Engineer: The target is a DUF2493 domain-containing protein: MRLVVTGGRDYCDTARIWAALDELHARRPVSVLIEGEARGVDARARVWAKRKGIAVDSYPADWSTGLGAGLQRNEAMVYMGNPDFGLVFPGGRGTAHMRQCLIRAGIPFEDVAP

The starting nanobody, numbered sequentially rather than by an antibody scheme, is: QVQLQESGGGLVQAGGSLRLSCAASGSILSLNENGWYRQAPGKEREFVAAIVDGGDTKYADSVKGRFTISRDNAKNTVYLQMNSLKPEDTAVYYCAVLDLDSLGKMYWGQGTQVTVSS

The predicted pose of the binder on its target:
């Protein structure tokens, strides 16, 4: 499946992130990891995918466009990335926006408890 | 009602410094993305600097290394420290807030004039 991940820039619990990814991958094999190139969850999930030989589809924000570039990146991760499932780690309002993008697109997701 | 009030603009010689302030009503700044834009005569408004979600700072290439954005959450104020000013920095500077709860609605201040003489 195509898996999108999201979570806080300051969420740095690598063991928790990798454990959640391993558990999901065992139930539903991940073929592509979609992530937004932020620090925190995105960075650690990218490392996990590379270690597993899973393709990474990365969506960096274009900050030359100013405020809201991260929100535009979140929308692109859904409408261009075409995820089958989401894994939502704890985070701030940018993570909440990504979660809303999944809801609006009707994409199922799992919240990882804090 | 969100209100943004800029201050600290003025006339300065090239190579000089200014510090802009933007005071906001309520706690809008700490919960949202904050930034500075500028508009020179005859040009479109352009991005200058931002504090984005998660607290990271972003800068336009033309100001990197010279300008520093910061925020004082206790005072509900965002700042732009402008060093090594050039005549090309002459513009009206606008404080902006992106409200992450309102589908990305932008709020703007009235602007403050910065004039850099050669």
């Amino acid at each position: 499946m195509r898996l999108v991940v999201t979570g806080g820039r300051d969420y740095c619990d690598t063991a928790r992130i990798w454990a959640a990814l391993d558990e999901l991958h065992a139930r539903r094999p991940v073929s592509v990891l979609i992530e937004g190139e932020a620090r925190g969850v995105d960075a650690r999930a990218r490392v996990w995918a590379k270690r597993k030989g899973i393709a990474v589809d990365s969506y960096p924000a274009d900050w030359s466009t100013g405020l809201g570039a991260g929100l535009q990146r979140n929308e692109a991760m859904v409408y261009m990335g075409n995820p089958d499932f989401g894994l939502v780690f704890p985070g701030g309002r940018g993570t909440a926006h990504m979660r809303q993008c999944l809801i609006r697109a009707g994409i199922p997701f799992e919240d990882v408890a804090p | 009602q969100v209100q943004l009030q800029e201050s600290g603009g003025g006339l300065v010689q090239a190579g000089g410094s200014l510090r802009l302030s933007c005071a906001a009503s309520g706690s809008i700044l700490s919960l949202n993305e904050n930034g500075w834009y500028r508009q020179a005569p005859g040009k479109e408004r352009e991005f200058v600097a931002a504090i984005v979600d998660g607290g990271d700072t972003k800068y336009a290439d033309s100001v990197k290394g010279r300008f520093t954005i910061s925020r004082d959450n206790a005072k509900n104020t965002v700042y732009l420290q402008m060093n090594s000013l050039k005549p090309e920095d002459t513009a009206v500077y606008y404080c902006a807030v992106l409200d992450l709860d309102s589908l990305g609605k932008m709020y703007w201040g009235q602007g403050t004039q910065v004039t850099v003489s050669s």

Analyst: Every structure and binding effect discussed here is computed, not measured.

Engineer: Does G104→N, in the binder's CDR3, give the target a stronger partner than the starting design?

Analyst: No, a predicted equivalent, so the start remains the reference. Asparagine rests against target L71, which glycine only grazes, and binder E33 gains contact with target W63, without evident benefit.

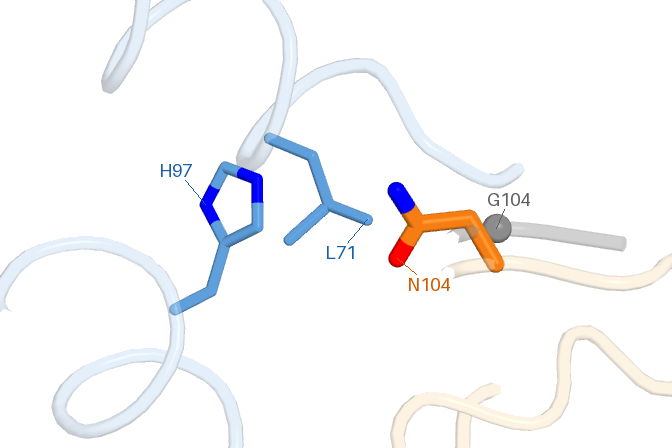
G104→N near target L71 and H97, with the old side chain gray, the new orange and target residues blue. The close-ups each come from a single predicted structure, whose polar contacts are dashed; some don't hold up in repeat predictions, and the text doesn't count them.

Engineer: With G35→R in CDR1 and G54→Y in CDR2, does the binder hold on as well?

Analyst: No, far less well in the prediction, and no reliable pose emerges. G35 lies near target L67, and G54's backbone hydrogen-bonds to target R39. Either site may lack room for a bulky side chain.

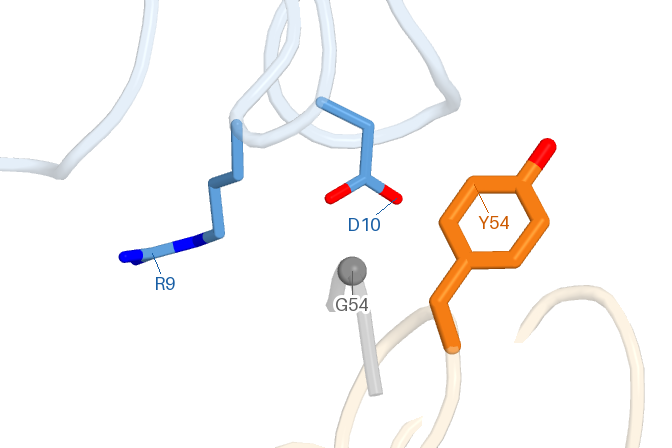
G54→Y, laid onto the reference pose, near target R9 and D10.

Engineer: Do L98→Q and D101→Q, both in CDR3, make a stronger or weaker binder?

Analyst: Weaker, as modelled. Q98 keeps contact with target L67 and hydrogen-bonds to target G68's backbone, but binder E33 loses its bond there. At target R93, Q101 replaces a salt bridge with a neutral hydrogen bond, and binder L31's backbone bond disappears. The new bonds apparently cannot repay the losses.

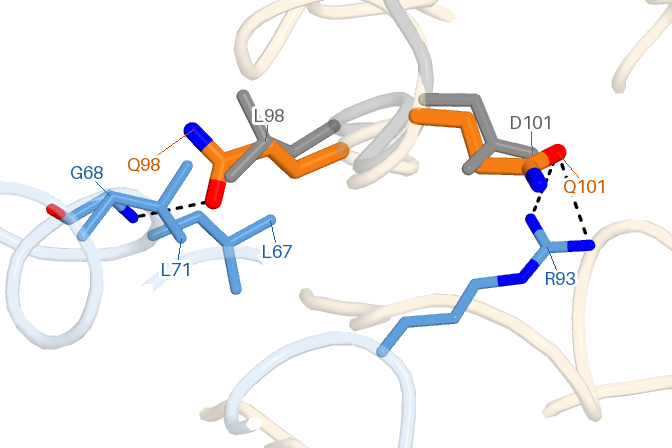
L98→Q and D101→Q near target L67, G68, L71 and R93.

Engineer: Were the binder to carry N34→I in CDR1, how would it fare?

Analyst: Likely on par with the reference. Both residues only brush target L67, so the added hydrophobicity probably goes unused.

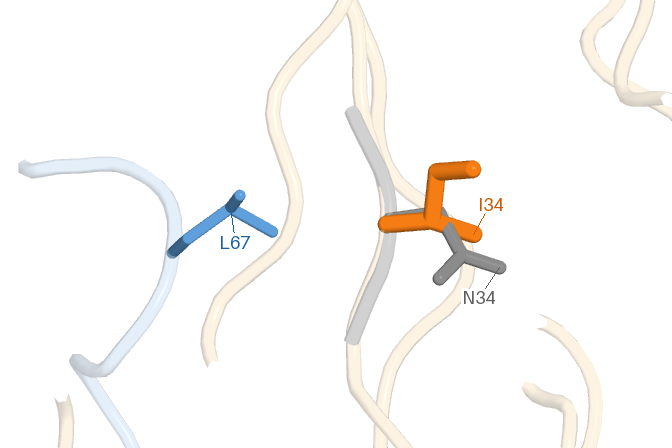
N34→I beside target L67.

Engineer: Do L31→G in CDR1 and V52→I in CDR2 make a stronger partner?

Analyst: Yes, a stronger one by prediction, and it becomes the reference. G31 gives up leucine's packing and backbone hydrogen bond with target R93, while binder D101 gains packing there. The larger I52 still meets target W63, now joined by binder E33. A snugger fit around that ring may help, but neither mutation is isolated.

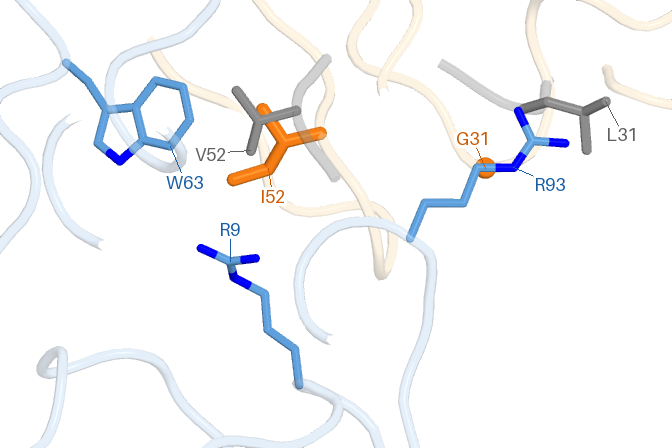
V52→I and L31→G near target R9, W63 and R93.

Engineer: Does the E33→F variant, in CDR1, still hold on as well?

Analyst: No, its predicted hold is far weaker. Glutamate touches target W63 and hydrogen-bonds to target G68's backbone. Phenylalanine cannot make that bond and lies against target L67 instead, suggesting this site needs a hydrogen-bond acceptor.

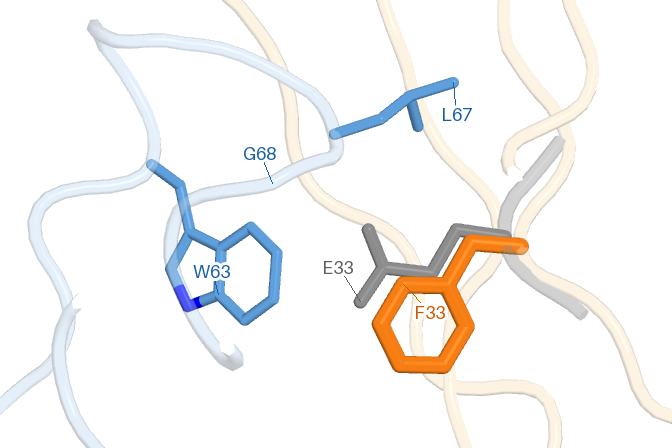
E33→F near target W63, L67 and G68.

Engineer: Is a variant with D56→Y in CDR2 and G104→L stronger or weaker?

Analyst: Neither, it is predicted about on par. Y56 trades salt bridges with target R9 and R39 for packing, and binder G54 loses its bond to R39. L104 hardly reaches target L71. An aromatic ring against arginines may offset the lost charge pairing.

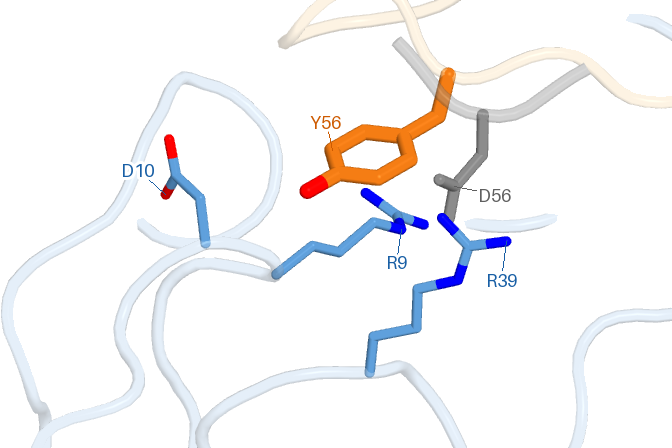
D56→Y near target R9, D10 and R39.

Engineer: How would the binder fare with G31→L and I52→V, plus S102→P and L103→P in CDR3?

Analyst: Likely level with the reference. L31 meets target R93 again, V52 stays on target W63, and D101 loses its salt bridge. P102 makes no lasting contact, while P103 reaches target H97. The prolines may compensate for undoing the earlier gain.

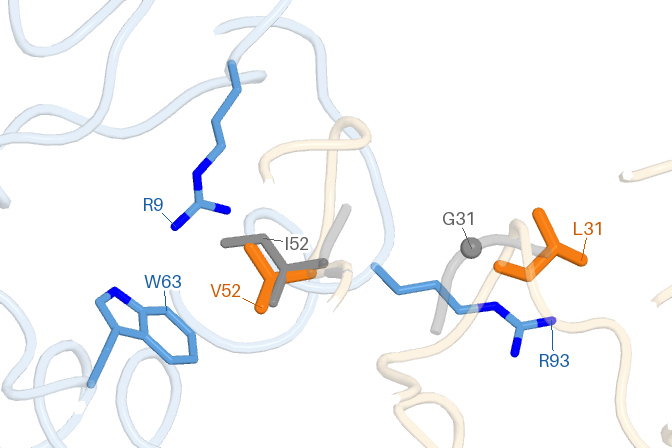
I52→V and G31→L near target R9, W63 and R93.

Engineer: Do K58→N in CDR2 and L98→V give a stronger partner?

Analyst: No, a weaker one is predicted. N58 still contacts target W63, but the shorter V98 keeps target L67 and loses L71. Binder N32 also loses its hydrogen bond to target R93, though S30 gains one. Thinner hydrophobic cover is one possible cause.

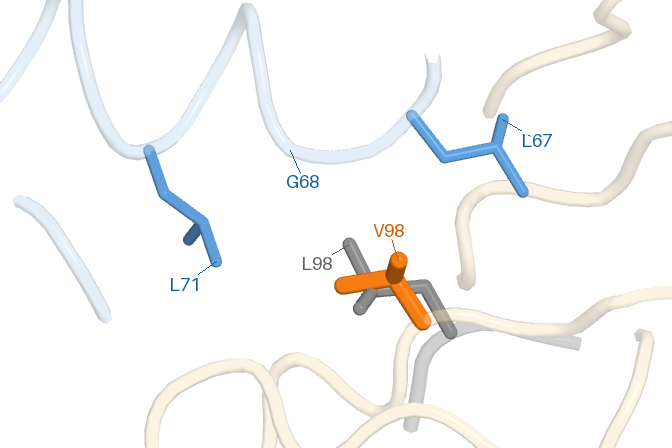
L98→V near target L67, G68 and L71.

Engineer: With N34→W and the CDR3 mutations L98→Y, D101→T and M106→V, does it hold on as well?

Analyst: No, far less well, as computed. Y98 adds contact with target G68, and W34 still only skims target L67. T101 cannot form the salt bridge to target R93, and V106 loses methionine's reach to L67. Those losses or aromatic crowding could be responsible.

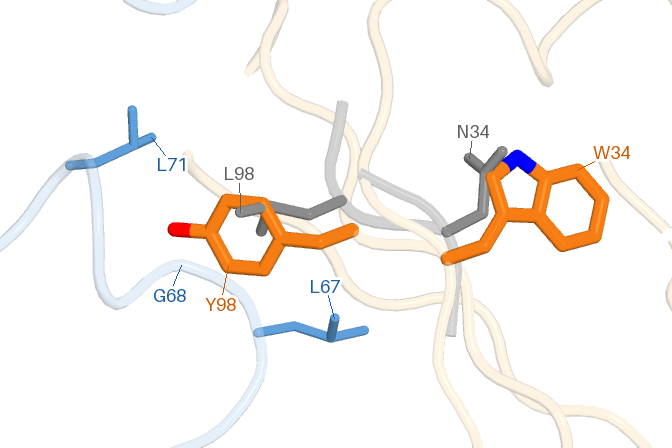
L98→Y and N34→W near target L67, G68 and L71.

Engineer: Do S30→D in CDR1 and D56→F make it stronger or weaker?

Analyst: Weaker, by prediction. D30, like serine, scarcely meets target R93. F56 lies against target R9 and R39 without salt bridges, and binder G54's bond goes. Tyrosine has similar contacts in a variant that stays level, so the contacts don't explain the difference.

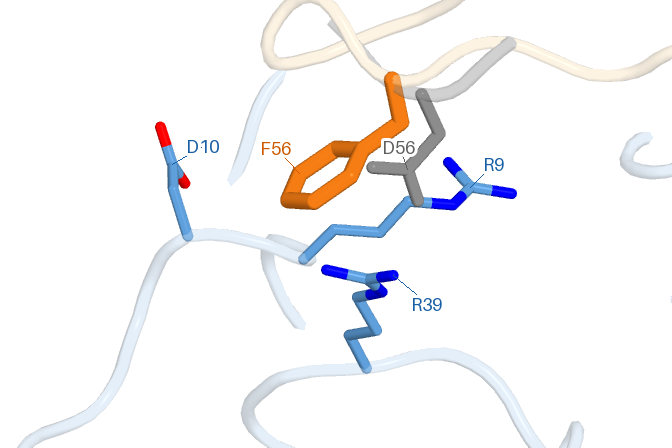
D56→F near target R9, D10 and R39.

Engineer: Were CDR2 to carry D53→E, how would the binder fare?

Analyst: Likely better, making this the new reference. Aspartate only grazes target R9 and G92 to G94. Glutamate settles against target G92 and R93 and hydrogen-bonds to the backbone of R93 and G94, presumably because it reaches farther with the same charge. Binder G31 also gains a backbone bond to R93, and framework F47 meets target W63.

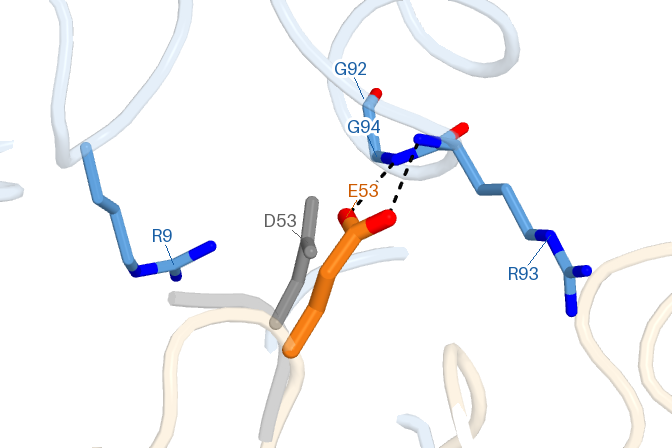
D53→E near target R9, G92, R93 and G94.

Engineer: Do S30→D, D56→E, L98→V and D101→G give a stronger partner?

Analyst: No, a weaker one, as modelled. D30 stays peripheral and V98 keeps target L67. E56 pairs with target R9 but loses R39, so extra length is no general remedy. G101 drops the salt bridge to target R93, and although binder D99 forms one, that apparently isn't enough.

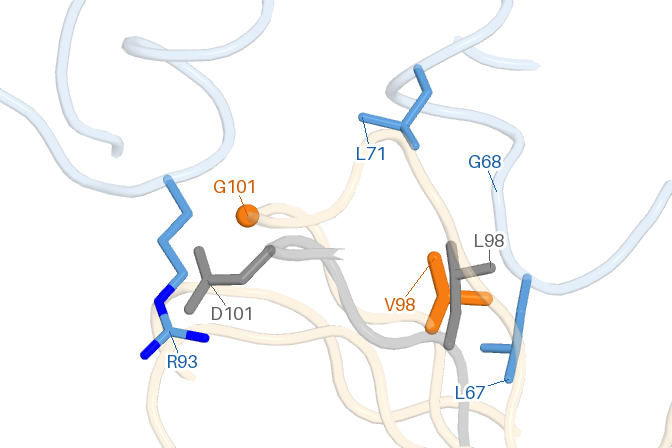
L98→V and D101→G near target L67, G68, L71 and R93.

Engineer: Does it hold on as well with I52→V and E53→D?

Analyst: No, its predicted hold weakens. V52 retains target W63. D53 hydrogen-bonds to target R9 and G94 but loses the contacts with G92 and R93, consistent with glutamate's reach mattering here.

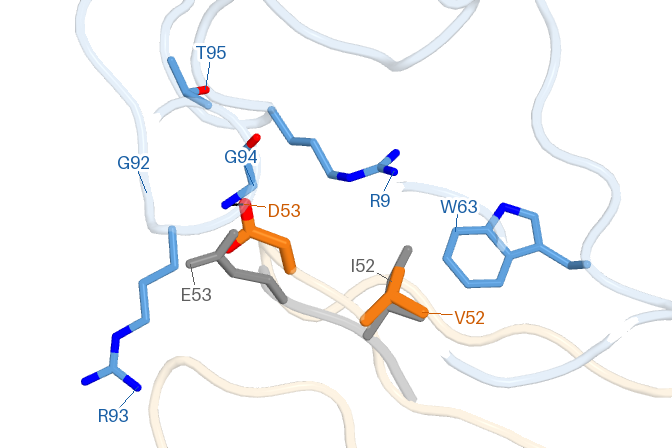
E53→D and I52→V near target R9, W63 and G92 to T95.

Engineer: Is a variant with S30→H and E33→D in CDR1, and A50→P and E53→W in CDR2, stronger or weaker?

Analyst: Far weaker in the prediction, with no dependable pose to inspect. Both glutamates that bond to the target's backbone are replaced, and proline may distort the binder's strand. This trial cannot separate those effects.

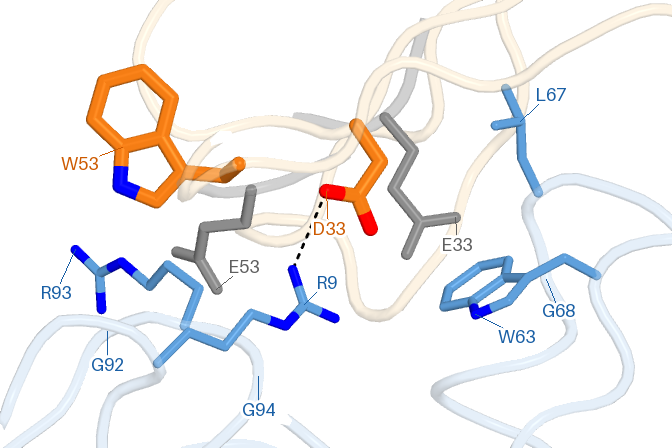
E53→W and E33→D near target W63, G68, R93 and G94.

Engineer: How would it fare with G31→R, A50→E, G54→Y and D101→Q?

Analyst: Likely far worse. R31 brings positive charge beside target R93 just as Q101 gives up its salt bridge. E50 presses a charge against hydrophobic target W63 and L67. Y54 exchanges the bond to target R39 for contacts with target G8 to D10 and G92. Mismatched chemistry probably outweighs the added contact.

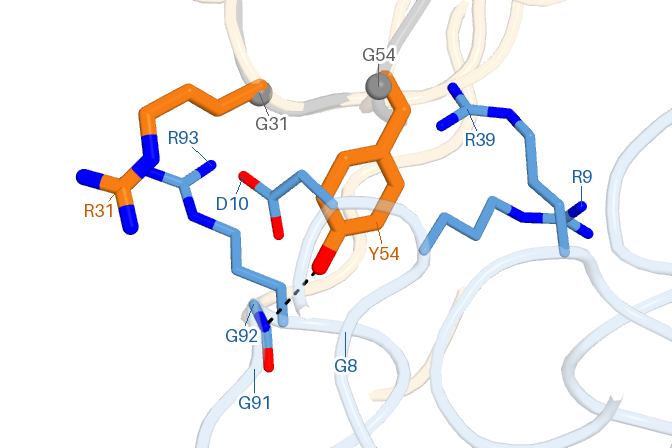
G54→Y and G31→R near target R9, R39, G92 and R93.

Engineer: Does G31→S, with L100→F, G104→N and K105→R in CDR3, give a stronger partner?

Analyst: Yes, it is predicted stronger and becomes the reference. S31 hydrogen-bonds to target R93 in place of glycine's backbone, though binder N32 loses its bond. F100 offers a broader, aromatic surface to the same target L71 and R93. N104 meets L71, and R105 makes no lasting contact. G104→N alone is neutral earlier, so the gain may lie in the others or the combination.

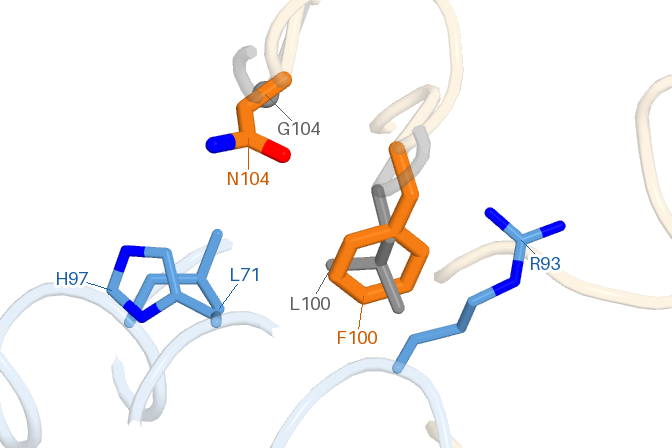
L100→F and G104→N near target L71, R93 and H97.

Engineer: With S31→D, I52→V, E53→D and D101→S, does it still hold on as well?

Analyst: No, far less well, as computed. D31 gains a salt bridge to target R93, while S101 loses its own and leaves the interface. V52 and D53 keep most contacts, yet that pair already fares worse in an earlier trial. Relocating the bridge may add to the cost.

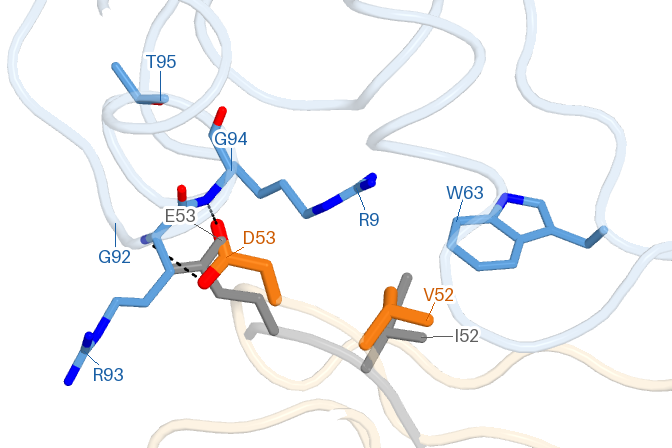
E53→D and I52→V near target R9, W63 and G92 to T95.

Engineer: Which design is best overall?

Analyst: The one carrying L31→S, V52→I, D53→E, L100→F, G104→N and K105→R, predicted to bind far better than the start, with a confidently modelled interface: QVQLQESGGGLVQAGGSLRLSCAASGSILSSNENGWYRQAPGKEREFVAAIIEGGDTKYADSVKGRFTISRDNAKNTVYLQMNSLKPEDTAVYYCAVLDFDSLNRMYWGQGTQVTVSS

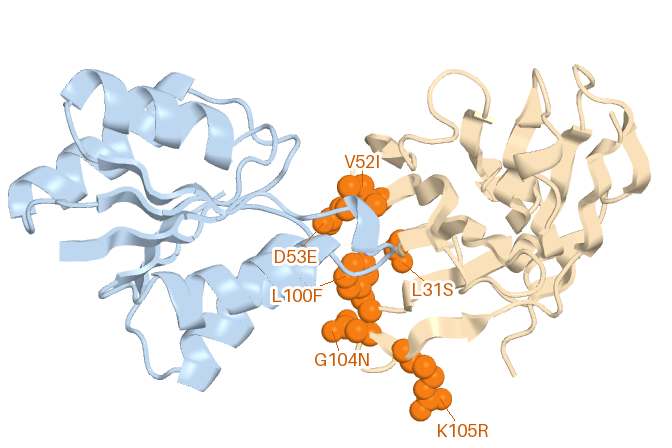
The final complex, with the target pale blue, the binder pale orange and side chains differing from the start as orange spheres.

Engineer: What does this target want from a binder?

Analyst: The predictions favor acids facing its arginines: binder D101 at target R93, and D56 at target R9 and R39, although Y56 is tolerated in one combination. They also favor glutamates at binder 33 and 53 to bond with the target's backbone, and a small residue at 31.

Binder F47, I52 and K58 cover target W63, while binder Y37, L98, F100 and M106 supply hydrophobic surface for the target's L67 and L71 patch.

The predictions argue against phenylalanine at binder 33. On the less direct evidence of combined mutations, they also disfavor bulk at G35 or G54, positive charge beside target R93, and replacing binder L98 or D101.